Designing an antibody Fv against an inosine/xanthosine triphosphatase

A protein surface that mixes hydrophobic side chains with charges of both signs poses a double problem: a binder must cover the former without stranding the latter. The site considered here, on the inosine/xanthosine triphosphatase of Candidatus Uhrbacteria, is such a surface, built largely from a helix and nearby loops. All structures and binding outcomes below come from computation, and none has been measured.

Target sequence: MAVNVKQRPSCKALFSLGSKSPQKFLALYQALQELPIDPDGRIETIDTDSRVNTQPFGHEETLLGARNRAIAAKVFRPGSIAIGIESGIFKIENGYEDRAIVVACLGDLEFVETSAGLALPMDIVEQARLLGFENTTFGQVLAASHPEVDHRDPHRFLTDGKTSRIDLLVPPLLTVLRQTLAFKPRRNLPQV

Starting Fv: VH: EVQLQQSGVELVRAGSSVKMSCKASGYNFTKGKINWVKQRPGQGLEWIGYNFIGSGETTYNEKFKGKTTLTVDKSSNTAYMQLRSLTSEDSAVYFCARFSFSSKKGDRDYWGQGTTLTVSS VL: DIQMTQIPSSLSASLGDRVSISCRASQDVENRLNWYQQKPDGTIKLLIYFADFLQSGVPSRFSGSGSGTDYSLTISNLEQEDIATYFCQQRYFIPTTFGGGTKLEIK

A model of the two together, with the target as the first chain:
């Protein structure tokens, strides 16, 4: 059996994603293709605990969640480029936005990028807060009141089909991947 | 509009080789892969391999590694598959396909129409 | 190689019916499971990716479900245009492998 991620200590990197989320996987997959890096056989998804609320609120909590996932992925697969992604609600002057924070780790190096924001309905955010951010996301609340909404991609509903969650995740992923790859010594790649 | 246009029907003798083509249009050919899939009459689909166009890498199903050669001509946006040492087991329809996970318009999966190969004794 | 077992291999149903097609993988494929439709003229298109995501432009009467080793394609409210052979594919392991197909006929 050929091991599709292992070939040599070559120029090809192993990527570890600290999430089993289809949307996060697909975003990373697309970002790698645009670099371009063949994503098949090079992405391992790892079920990780963000150790923050199910619905992060604010920059600090969202970053901590993303960082915790990236670190857990790095520990699970040392020497990989480890990726953590967390979305949170951010307060802005006249409301709230959804933003994702993307963290990439390579050894002791860390790169962080934040996605573009997407405005959220005030009532949906407040309802999620009332139900408790520990267990309730704005996407779940939105999907409960709008049955046509995919709770895994509420962004498409909120933008009249124009922008998906993947569309918002790819740019920050490209940024951290380019930063990480610029610092990657080829001989220090584990495995492959 | 995305299209994968495959070369026409092939009738060839056992023991010879054949080379078939898959011309892509309507998208950036250098972003992604061209996969090849075999379908024998009344049977399922069998993956042969792909070229990752951007890097030039080729990945083969081990079953086909000695049977096939997958190449790409970027200047003509065309992928090629050569089958060698043909036997009756090679008689099939061969598809090229662009596999994608993206739901974006223009980034979805596309399949060519297939090339029918008949190998005569 | 990962074996993909589809059941049934063929089925006959009436317009308006609801049918389900089963696909079982020999190992957990982590929801990297696609469904394809092959029309009688031989053309193939993607219906469902990542187990339960509906491809753009595919009617909502098609749906996918399942996880681990067990997956299903459901077609509700069958229409004449649904006459086709349906295949599942796992894309977690290399080589990627397909189910044996399910030929759907409408009475």
């Amino acid at each position: 059996m050929a091991v599709n991620v292992k070939q040599r200590p070559s120029c090809k990197a192993l990527f570890s994603l600290g999430s089993k989320s289809p949307q996060k996987f697909l975003a990373l997959y697309q970002a790698l293709q645009e670099l371009p890096i063949d994503p098949d056989g090079r992405i391992e998804t790892i079920d990780t605990d963000s150790r923050v609320n199910t619905q992060p609120f604010g920059h600090e909590e969202t970053l901590l969640g993303a960082r915790n996932r990236a670190i857990a992925a790095k520990v699970f697969r040392p020497g990989s480029i480890a990726i953590g992604i967390e979305s949170g609600i951010f307060k802005i002057e006249n409301g709230y936005e959804d933003r994702a924070i993307v963290v990439a780790c390579l050894g002791d190096l860390e790169f962080v990028e934040t996605s573009a924001g997407l405005a959220l309905p005030m009532d949906i955010v407040e309802q999620a807060r009332l139900l408790g951010f520990e267990n309730t996301t704005f996407g779940q609340v939105l999907a409960a009141s709008h049955p046509e909404v995919d709770h895994r991609d509420p962004h498409r509903f909120l933008t009249d089909g124009k922008t998906s969650r993947i569309d918002l995740l790819v740019p920050p992923l490209l940024t951290v991947l380019r930063q990480t790859l610029a610092f990657k010594p080829r001989r220090n790649l584990p495995q492959v | 509009e995305v299209q994968l246009q495959q070369s026409g029907v092939e009738l060839v003798r056992a023991g010879s080789s054949v080379k078939m083509s898959c011309k892509a249009s309507g998208y950036n050919f250098t972003k992604g892969k061209i996969n090849w899939v075999k379908q024998r009459p009344g049977q399922g689909l069998e993956w042969i391999g792909y070229n990752f166009i951007g890097s030039g890498e080729t990945t083969y199903n081990e079953k086909f590694k000695g049977k096939t050669t997958l190449t790409v001509d970027k200047s003509s946006n065309t992928a090629y598959m050569q089958l060698r040492s043909l036997t009756s087991e090679d008689s099939a329809v061969y598809f090229c396909a662009r596999f994608s996970f993206s739901s974006k318009k223009g980034d979805r999966d596309y399949w060519g129409q297939g090339t029918t190969l008949t190998v005569s004794s | 190689d990962i074996q993909m077992t589809q059941i049934p291999s063929s089925l006959s149903a009436s317009l308006g019916d609801r049918v389900s097609i089963s696909c079982r993988a020999s190992q957990d494929v982590e929801n990297r499971l696609n469904w394809y439709q092959q029309k009688p003229d031989g053309t193939i298109k993607l219906l469902i990716y990542f187990a339960d995501f509906l491809q753009s432009g595919v009617p909502s009467r098609f749906s996918g479900s399942g996880s681990g080793t067990d997956y299903s394609l459901t077609i509700s409210n069958l229409e004449q245009e649904d006459i086709a052979t349906y295949f599942c594919q796992q894309r977690y392991f290399i080589p990627t492998t397909f189910g044996g197909g399910t030929k759907l006929e409408i009475k």

HC and LC denote the binder's heavy and light chains, each numbered sequentially rather than by an antibody scheme. Initially, HC CDR-H3 and LC CDR-L2 meet the target helix around Phe25, Leu26 and Tyr29, while CDR-H1 and CDR-H2 face the target loop from Pro36 to Arg42. Each mutant is made from the best design so far and compared with it.

Mutant 1. HC Lys33 to Tyr is paired with LC Asp52 to Gln. The lysine forms salt bridges with target Asp38 and Asp40 and a hydrogen bond with Tyr29, while the aspartate pairs with target Arg152. Predicted affinity is much lower. The tyrosine packs along the acidic loop and hydrogen-bonds to it, but the glutamine only grazes the target. Neutral contacts are probably a poor exchange for complementary charges, though the cost cannot be divided between the swaps.

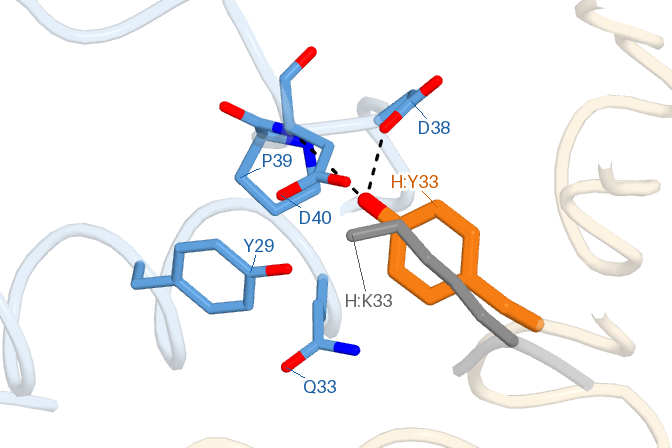
HC Lys33 to Tyr beside target Tyr29, Asp38 and Asp40, with the old side chain gray, the new one orange and target residues blue. Dashes in these pictures mark polar contacts in a single prediction; the discussion ignores those that don't recur across predictions.

Mutant 2. The swaps are HC Gly56 to Asp, at a position without steady contact, and HC Ser102 to Arg, where the serine just brushes target Gln30. This mutant ranks higher and becomes the best design so far. In a shifted pose, Asp56 stays free while Arg102 packs against target Gln30 and Val170 and forms a salt bridge with Glu34. The arginine's reach and charge are the likelier explanation, although it is not tested alone.

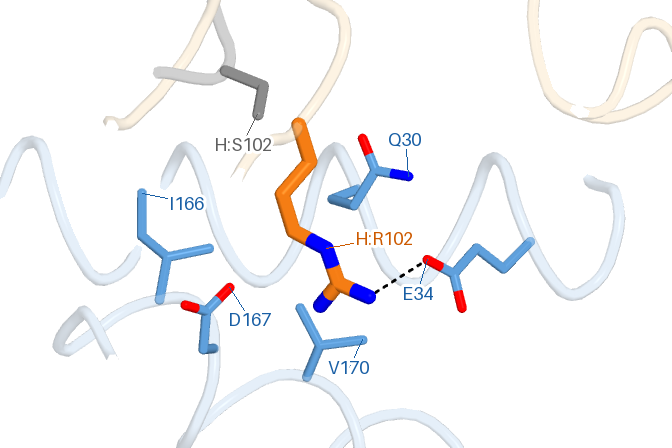
HC Ser102 to Arg, with target Gln30, Glu34 and Val170.

Mutant 3. HC Phe52 to Lys, HC Lys105 to Arg and LC Tyr49 to Asp are combined. Phe52 lies against target Gln33, Pro36, Ile37 and Asp38, the framework residue Tyr49 covers target Leu26, and Lys105 has no stable partner. The predicted effect is strongly negative, and no reliable binding geometry emerges. Placing charges where aromatic rings covered largely nonpolar surface is a plausible cause.

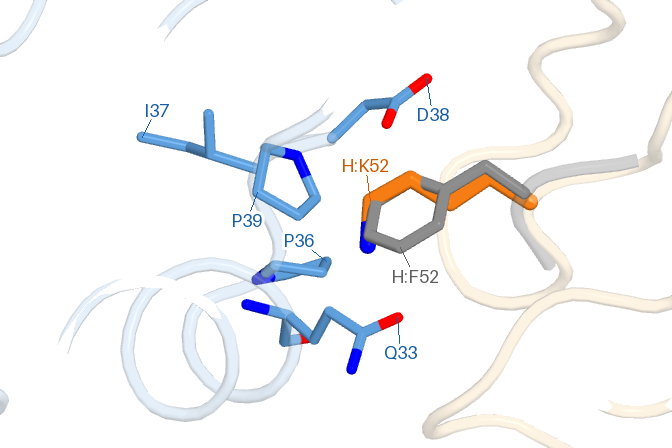
HC Phe52 to Lys, overlaid on the earlier pose near target Gln33, Pro36, Ile37 and Asp38.

Mutant 4. LC Asn31 to Gly alters a residue with no lasting contact, and LC Phe93 to Gln one that only skims target Gln7. The pair outperforms its parent in silico, and both swaps are carried forward. Neither new residue engages the target steadily, although HC Tyr50 gains a hydrogen bond to target Asp40. The contacts offer no direct explanation.

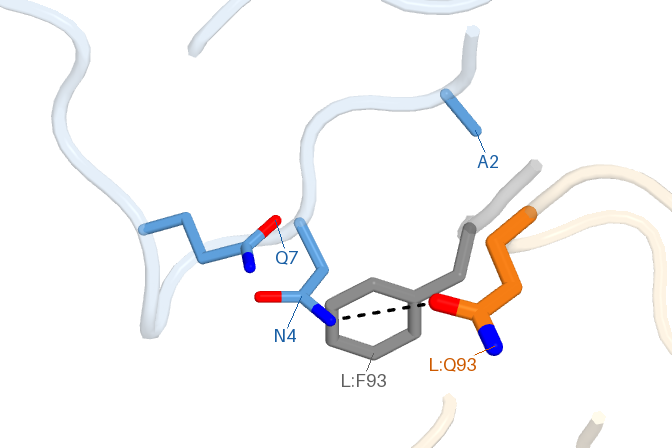
LC Phe93 to Gln, with target Ala2, Asn4 and Gln7.

Mutant 5. HC Gly32 to Leu accompanies LC Phe50 to Ile. The glycine is marginally in contact with target Gln33, and the phenylalanine rests on target Pro22, Phe25 and Leu26. The mutant ranks lower. Ile50 reaches the same residues and Leu32 finds no partner, but the pose moves, and HC Tyr50 loses its bond to target Asp40. Isoleucine may fit the patch less well than a ring, or leucine may disturb CDR-H1.

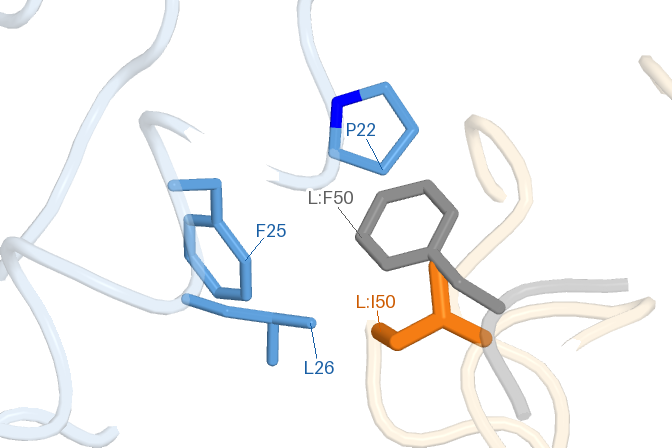
LC Phe50 to Ile against target Pro22, Phe25 and Leu26.

Mutant 6. Here the swaps are HC Tyr50 to Trp, HC Arg102 to Gly and LC Glu30 to Lys. Tyr50 hydrogen-bonds to target Asp38 and Asp40, Arg102 packs on the target and pairs with its Glu34, and Glu30 pairs with target Lys20. The combination is predicted to be very harmful. Trp50 merely packs on Asp40, Gly102 hardly reaches the target, and Lys30 faces the like charge of Lys20. Each swap removes a polar interaction, so all may contribute.

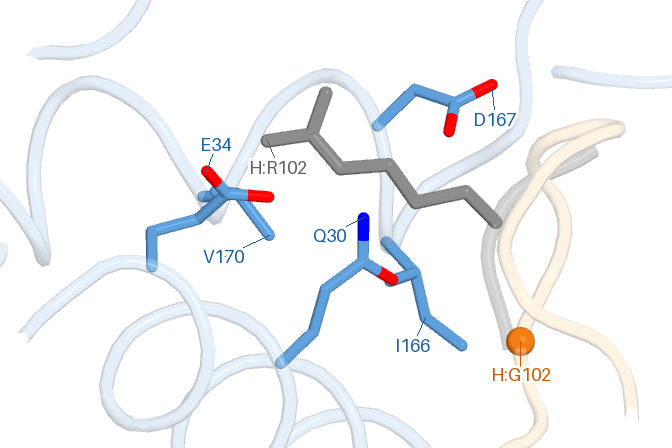
HC Arg102 to Gly, with target Gln30, Glu34, Asp167 and Val170.

Mutant 7. HC Phe101 to Ile is made with LC Ile94 to Arg. Phe101 contacts target Leu26 and Tyr29, and Ile94 leans on target Asp40. Predicted affinity is essentially unchanged, and the best design so far stays. Both replacements keep those packing partners in a shifted pose, with no salt bridge from Arg94. Position 101 may accept another hydrophobic shape, unless opposing effects of the swaps cancel.

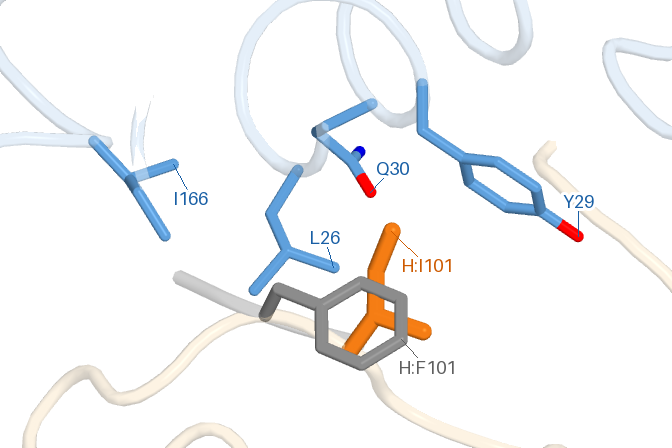
HC Phe101 to Ile beside target Leu26 and Tyr29.

Mutant 8. HC Ser103 to Arg is joined by LC Phe53 to Ser. The serine hydrogen-bonds to target Ser164 and Asp167, and the phenylalanine packs against target Pro22, Gln23 and Arg152. This mutant ranks far lower and cannot be placed on the target with confidence. Arginine may be too large for the serine's niche, and shrinking the ring presumably leaves its patch uncovered.

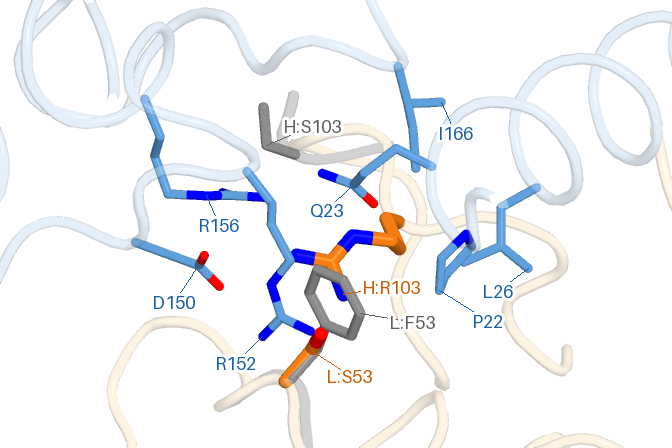
HC Ser103 to Arg and LC Phe53 to Ser, overlaid on the earlier pose near target Pro22, Gln23, Arg152 and Arg156.

Mutant 9. HC Ser103 to Tyr, LC Glu30 to Trp and LC Tyr49 to Val alter the residues that contact target Ser164 and Asp167, Lys20, and Leu26, respectively. The mutant underperforms severely in silico. With no dependable pose, the cause is uncertain: crowding at 103, loss of a salt bridge and thinner cover over Leu26 are all candidates.

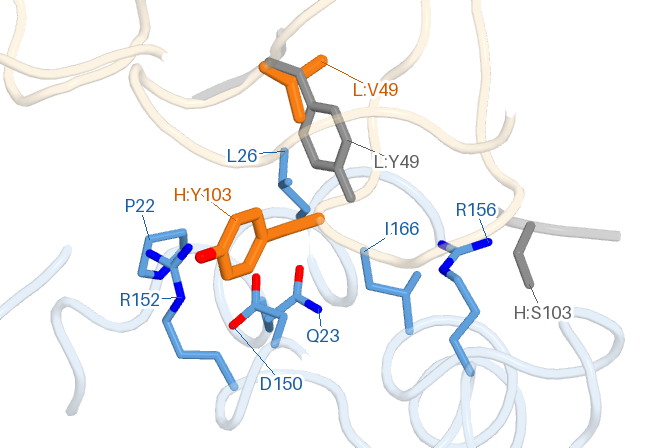
HC Ser103 to Tyr and LC Tyr49 to Val, overlaid on the earlier pose near target Leu26, Arg156 and Ile166.

Mutant 10. HC Arg102 to Lys comes with LC Phe53 to Asn. The arginine packs on target Gln30, Asp167 and Val170 besides pairing with Glu34, and the ring lies on target Pro22, Gln23 and Arg152. Predicted affinity is far lower. As the pose changes, Lys102 keeps the salt bridge but not the packing, and Asn53 disengages. Preserving charge apparently does not suffice when packing is lost at both positions.

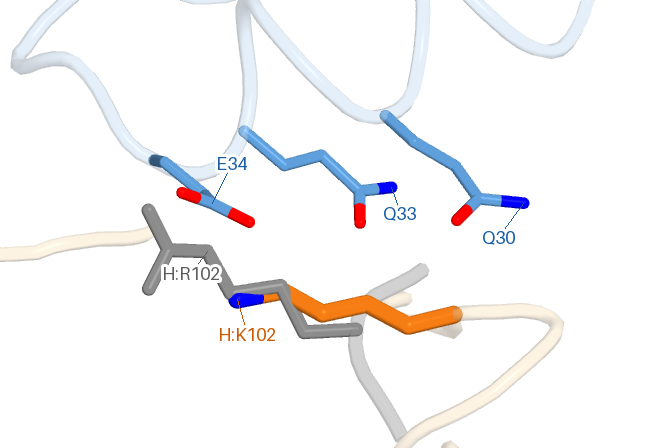
HC Arg102 to Lys near target Gln30, Gln33 and Glu34, with the old binder overlaid on the new pose.

Mutant 11. The swaps are HC Ser103 to Asp and LC Phe50 to Asn, replacing the hydrogen-bond partner of target Ser164 and Asp167 and the ring on target Pro22, Phe25 and Leu26. The predicted effect is large and negative. Asp103 only grazes target Arg156, Asn50 scarcely reaches Leu26, and HC Arg102 trades target Glu34 for Asp167. An amide probably suits the hydrophobic patch poorly, and a carboxylate may be repelled by Asp167.

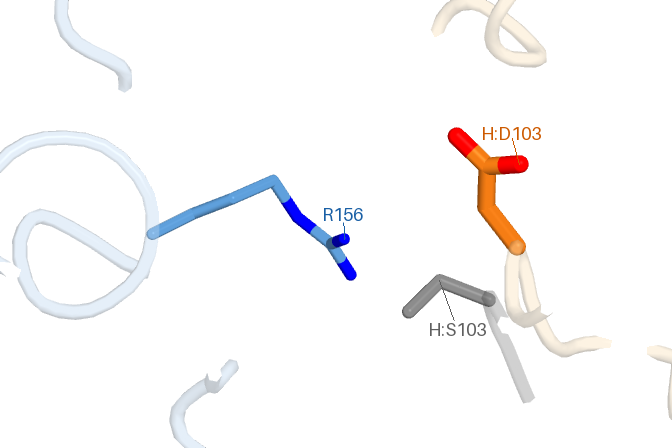
HC Ser103 to Asp near target Arg156, with the old binder overlaid on the new pose.

Mutant 12. HC Gly32 to Ala and HC Glu57 to Asn are combined with LC Phe53 to Ser. Gly32 brushes target Gln33, Glu57 sits near the like charge of target Asp38, and Phe53 covers target Pro22, Gln23 and Arg152. The set is predicted to be highly harmful and yields no trustworthy pose. Any relief of repulsion seems to be outweighed. Every mutant that replaces Phe53 with a small polar residue has fared badly, which implicates the ring without isolating it.

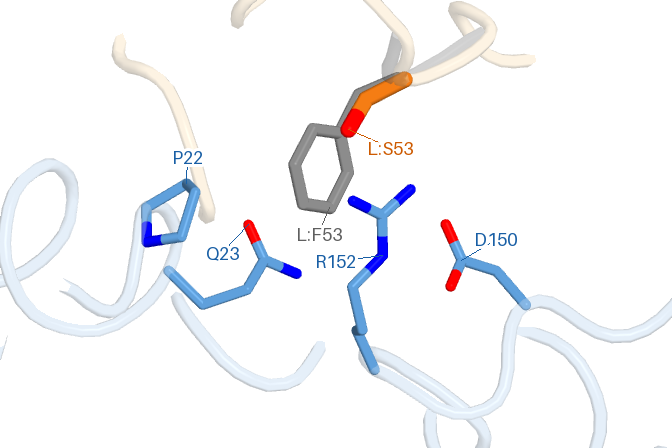
LC Phe53 to Ser, overlaid on the earlier pose near target Pro22, Gln23 and Arg152.

Mutant 13. HC Phe52 to Tyr adds a hydroxyl to the ring on target Gln33 and Pro36 to Asp38, while LC Tyr92 to Arg changes a residue with no steady contact. The mutant ranks much lower. Tyr52 hydrogen-bonds to the backbone of target Ile37 but no longer packs on Gln33 or Pro36, and Arg92 remains unengaged. The pose shifts and HC Lys33 and Tyr50 lose hydrogen bonds, so the new bond may come at the expense of the surrounding fit.

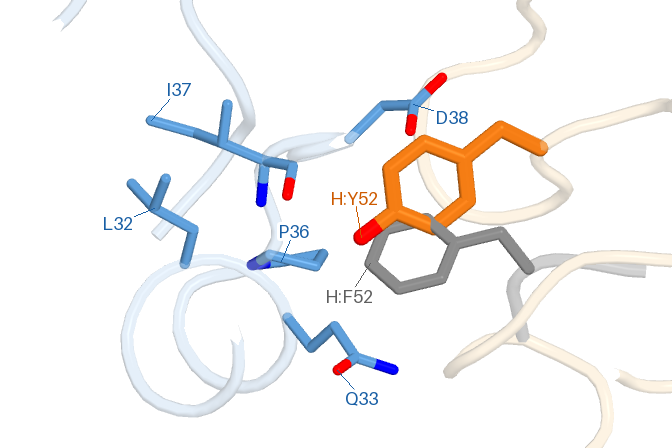
HC Phe52 to Tyr, with target Gln33, Pro36, Ile37 and Asp38.

Mutant 14. HC Lys31 to Arg, HC Ser55 to Thr and LC Arg32 to Ser are introduced together. Lys31 packs on target Glu34, Ser55 skims target Pro36, and Arg32 lies against target Phe25. The result underperforms by a wide margin in silico. Arg31 gains a salt bridge with Glu34 and Thr55 stays peripheral, but Ser32 loses contact and the pose moves. Uncovering Phe25 may cost more than the new ion pair returns.

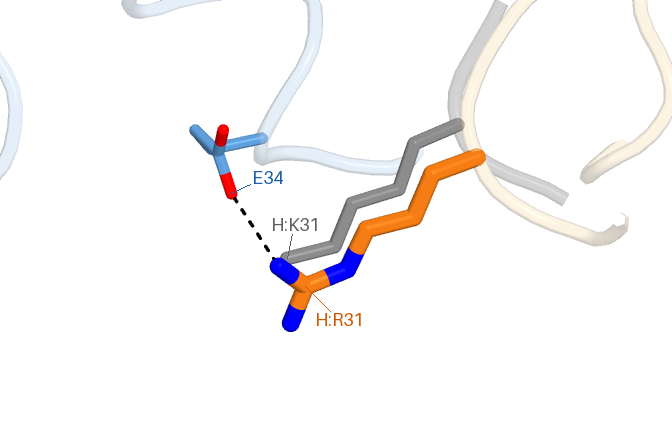
HC Lys31 to Arg beside target Glu34, with the old binder overlaid on the new pose.

Mutant 15. HC Phe52 to Tyr, at the ring on target Gln33 and the adjoining loop, is now paired with LC Ile94 to Lys, next to target Asp40. Predicted affinity is lower. Tyr52 keeps its packing and hydrogen-bonds to the backbone of target Leu32, Gln33 and Ile37, while Lys94 packs on Asp40 without a salt bridge. HC Ser103 loses its bond to target Ser164. The contacts explain the decline poorly, though burying a hydroxyl carries a desolvation cost that could apply to both Tyr52 mutants.

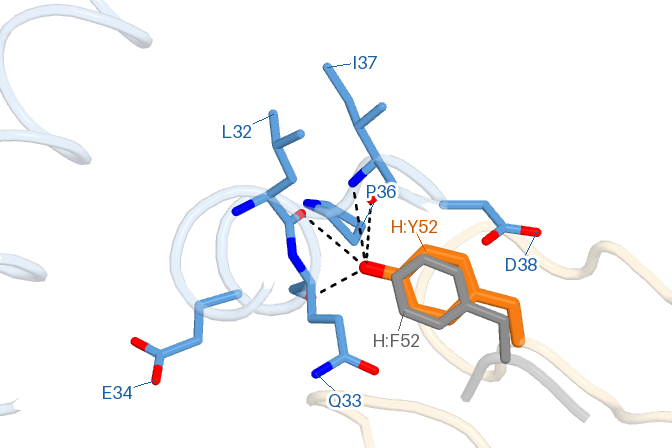
HC Phe52 to Tyr, with target Leu32, Gln33, Pro36 and Ile37.

Mutant 16. HC Phe52 to Leu and LC Arg32 to Leu replace the ring on the target's Pro36 loop and the long side chain on target Phe25. The predicted effect is sharply negative, with no convincing pose. Hydrophobicity alone is apparently insufficient at one or both positions, perhaps because leucine lacks the flat face that both original side chains offer.

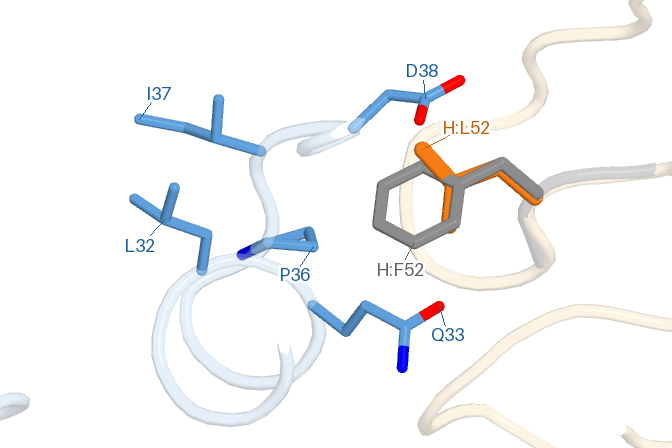
HC Phe52 to Leu, overlaid on the earlier pose near target Gln33, Pro36, Ile37 and Asp38.

Mutant 17. The swaps are HC Tyr50 to Arg, HC Phe99 to Met and LC Ile94 to Arg. Tyr50 hydrogen-bonds to target Asp38 and Asp40, Phe99 only grazes target Gln33, and Ile94 packs on Asp40. The combination is predicted to be helpful and is kept. In a shifted pose, Arg50 forms salt bridges with both aspartates, Arg94 pairs with Asp38 and bonds to the Asp40 backbone, and Met99 has no steady contact. HC Lys33 leaves Asp38 and Tyr29 for target Gln33. Better charge matching at the acidic loop is the likely gain. Since Arg94 brought no net benefit in mutant 7, it may depend on the accompanying swaps.

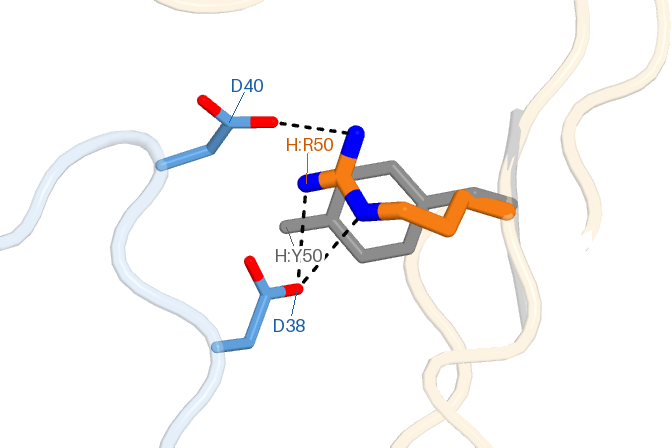
HC Tyr50 to Arg beside target Asp38 and Asp40, with the old binder overlaid on the new pose.

Mutant 17 is the best design overall, ranking far higher than the start with a confidently predicted interface. It carries HC Arg50, Asp56, Met99 and Arg102, and LC Gly31, Gln93 and Arg94.

Final Fv: VH: EVQLQQSGVELVRAGSSVKMSCKASGYNFTKGKINWVKQRPGQGLEWIGRNFIGSDETTYNEKFKGKTTLTVDKSSNTAYMQLRSLTSEDSAVYFCARMSFRSKKGDRDYWGQGTTLTVSS VL: DIQMTQIPSSLSASLGDRVSISCRASQDVEGRLNWYQQKPDGTIKLLIYFADFLQSGVPSRFSGSGSGTDYSLTISNLEQEDIATYFCQQRYQRPTTFGGGTKLEIK

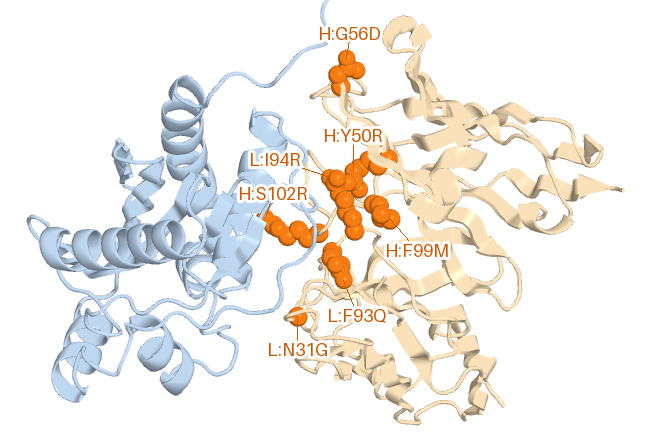
The final complex, with the target pale blue, the binder pale orange and side chains that differ from the start as orange spheres.

The predictions favor a binder that matches each part of this site separately. On the target's Pro22, Phe25, Leu26 and Tyr29 face, they favor aromatic cover from LC Tyr49, Phe50 and Phe53, a hydrophobic residue at HC 101, and the long LC Arg32 against Phe25. The target's Pro36 and Ile37 are best met by phenylalanine at HC 52, and its Asp38 and Asp40 by arginines at HC 50 and LC 94. At the edges, acidic LC Glu30 and Asp52 answer target Lys20 and Arg152, while HC Arg102 ends up bonding to target Gln30 and packing on Ile166.

Because the swaps come in groups, the warnings are inferences. The predictions disfavor small polar or charged replacements for the packing rings, removal or reversal of the edge charges, and bulky or acidic residues in place of HC Ser103. An added hydrogen bond or salt bridge is not expected to help if the surrounding fit is lost.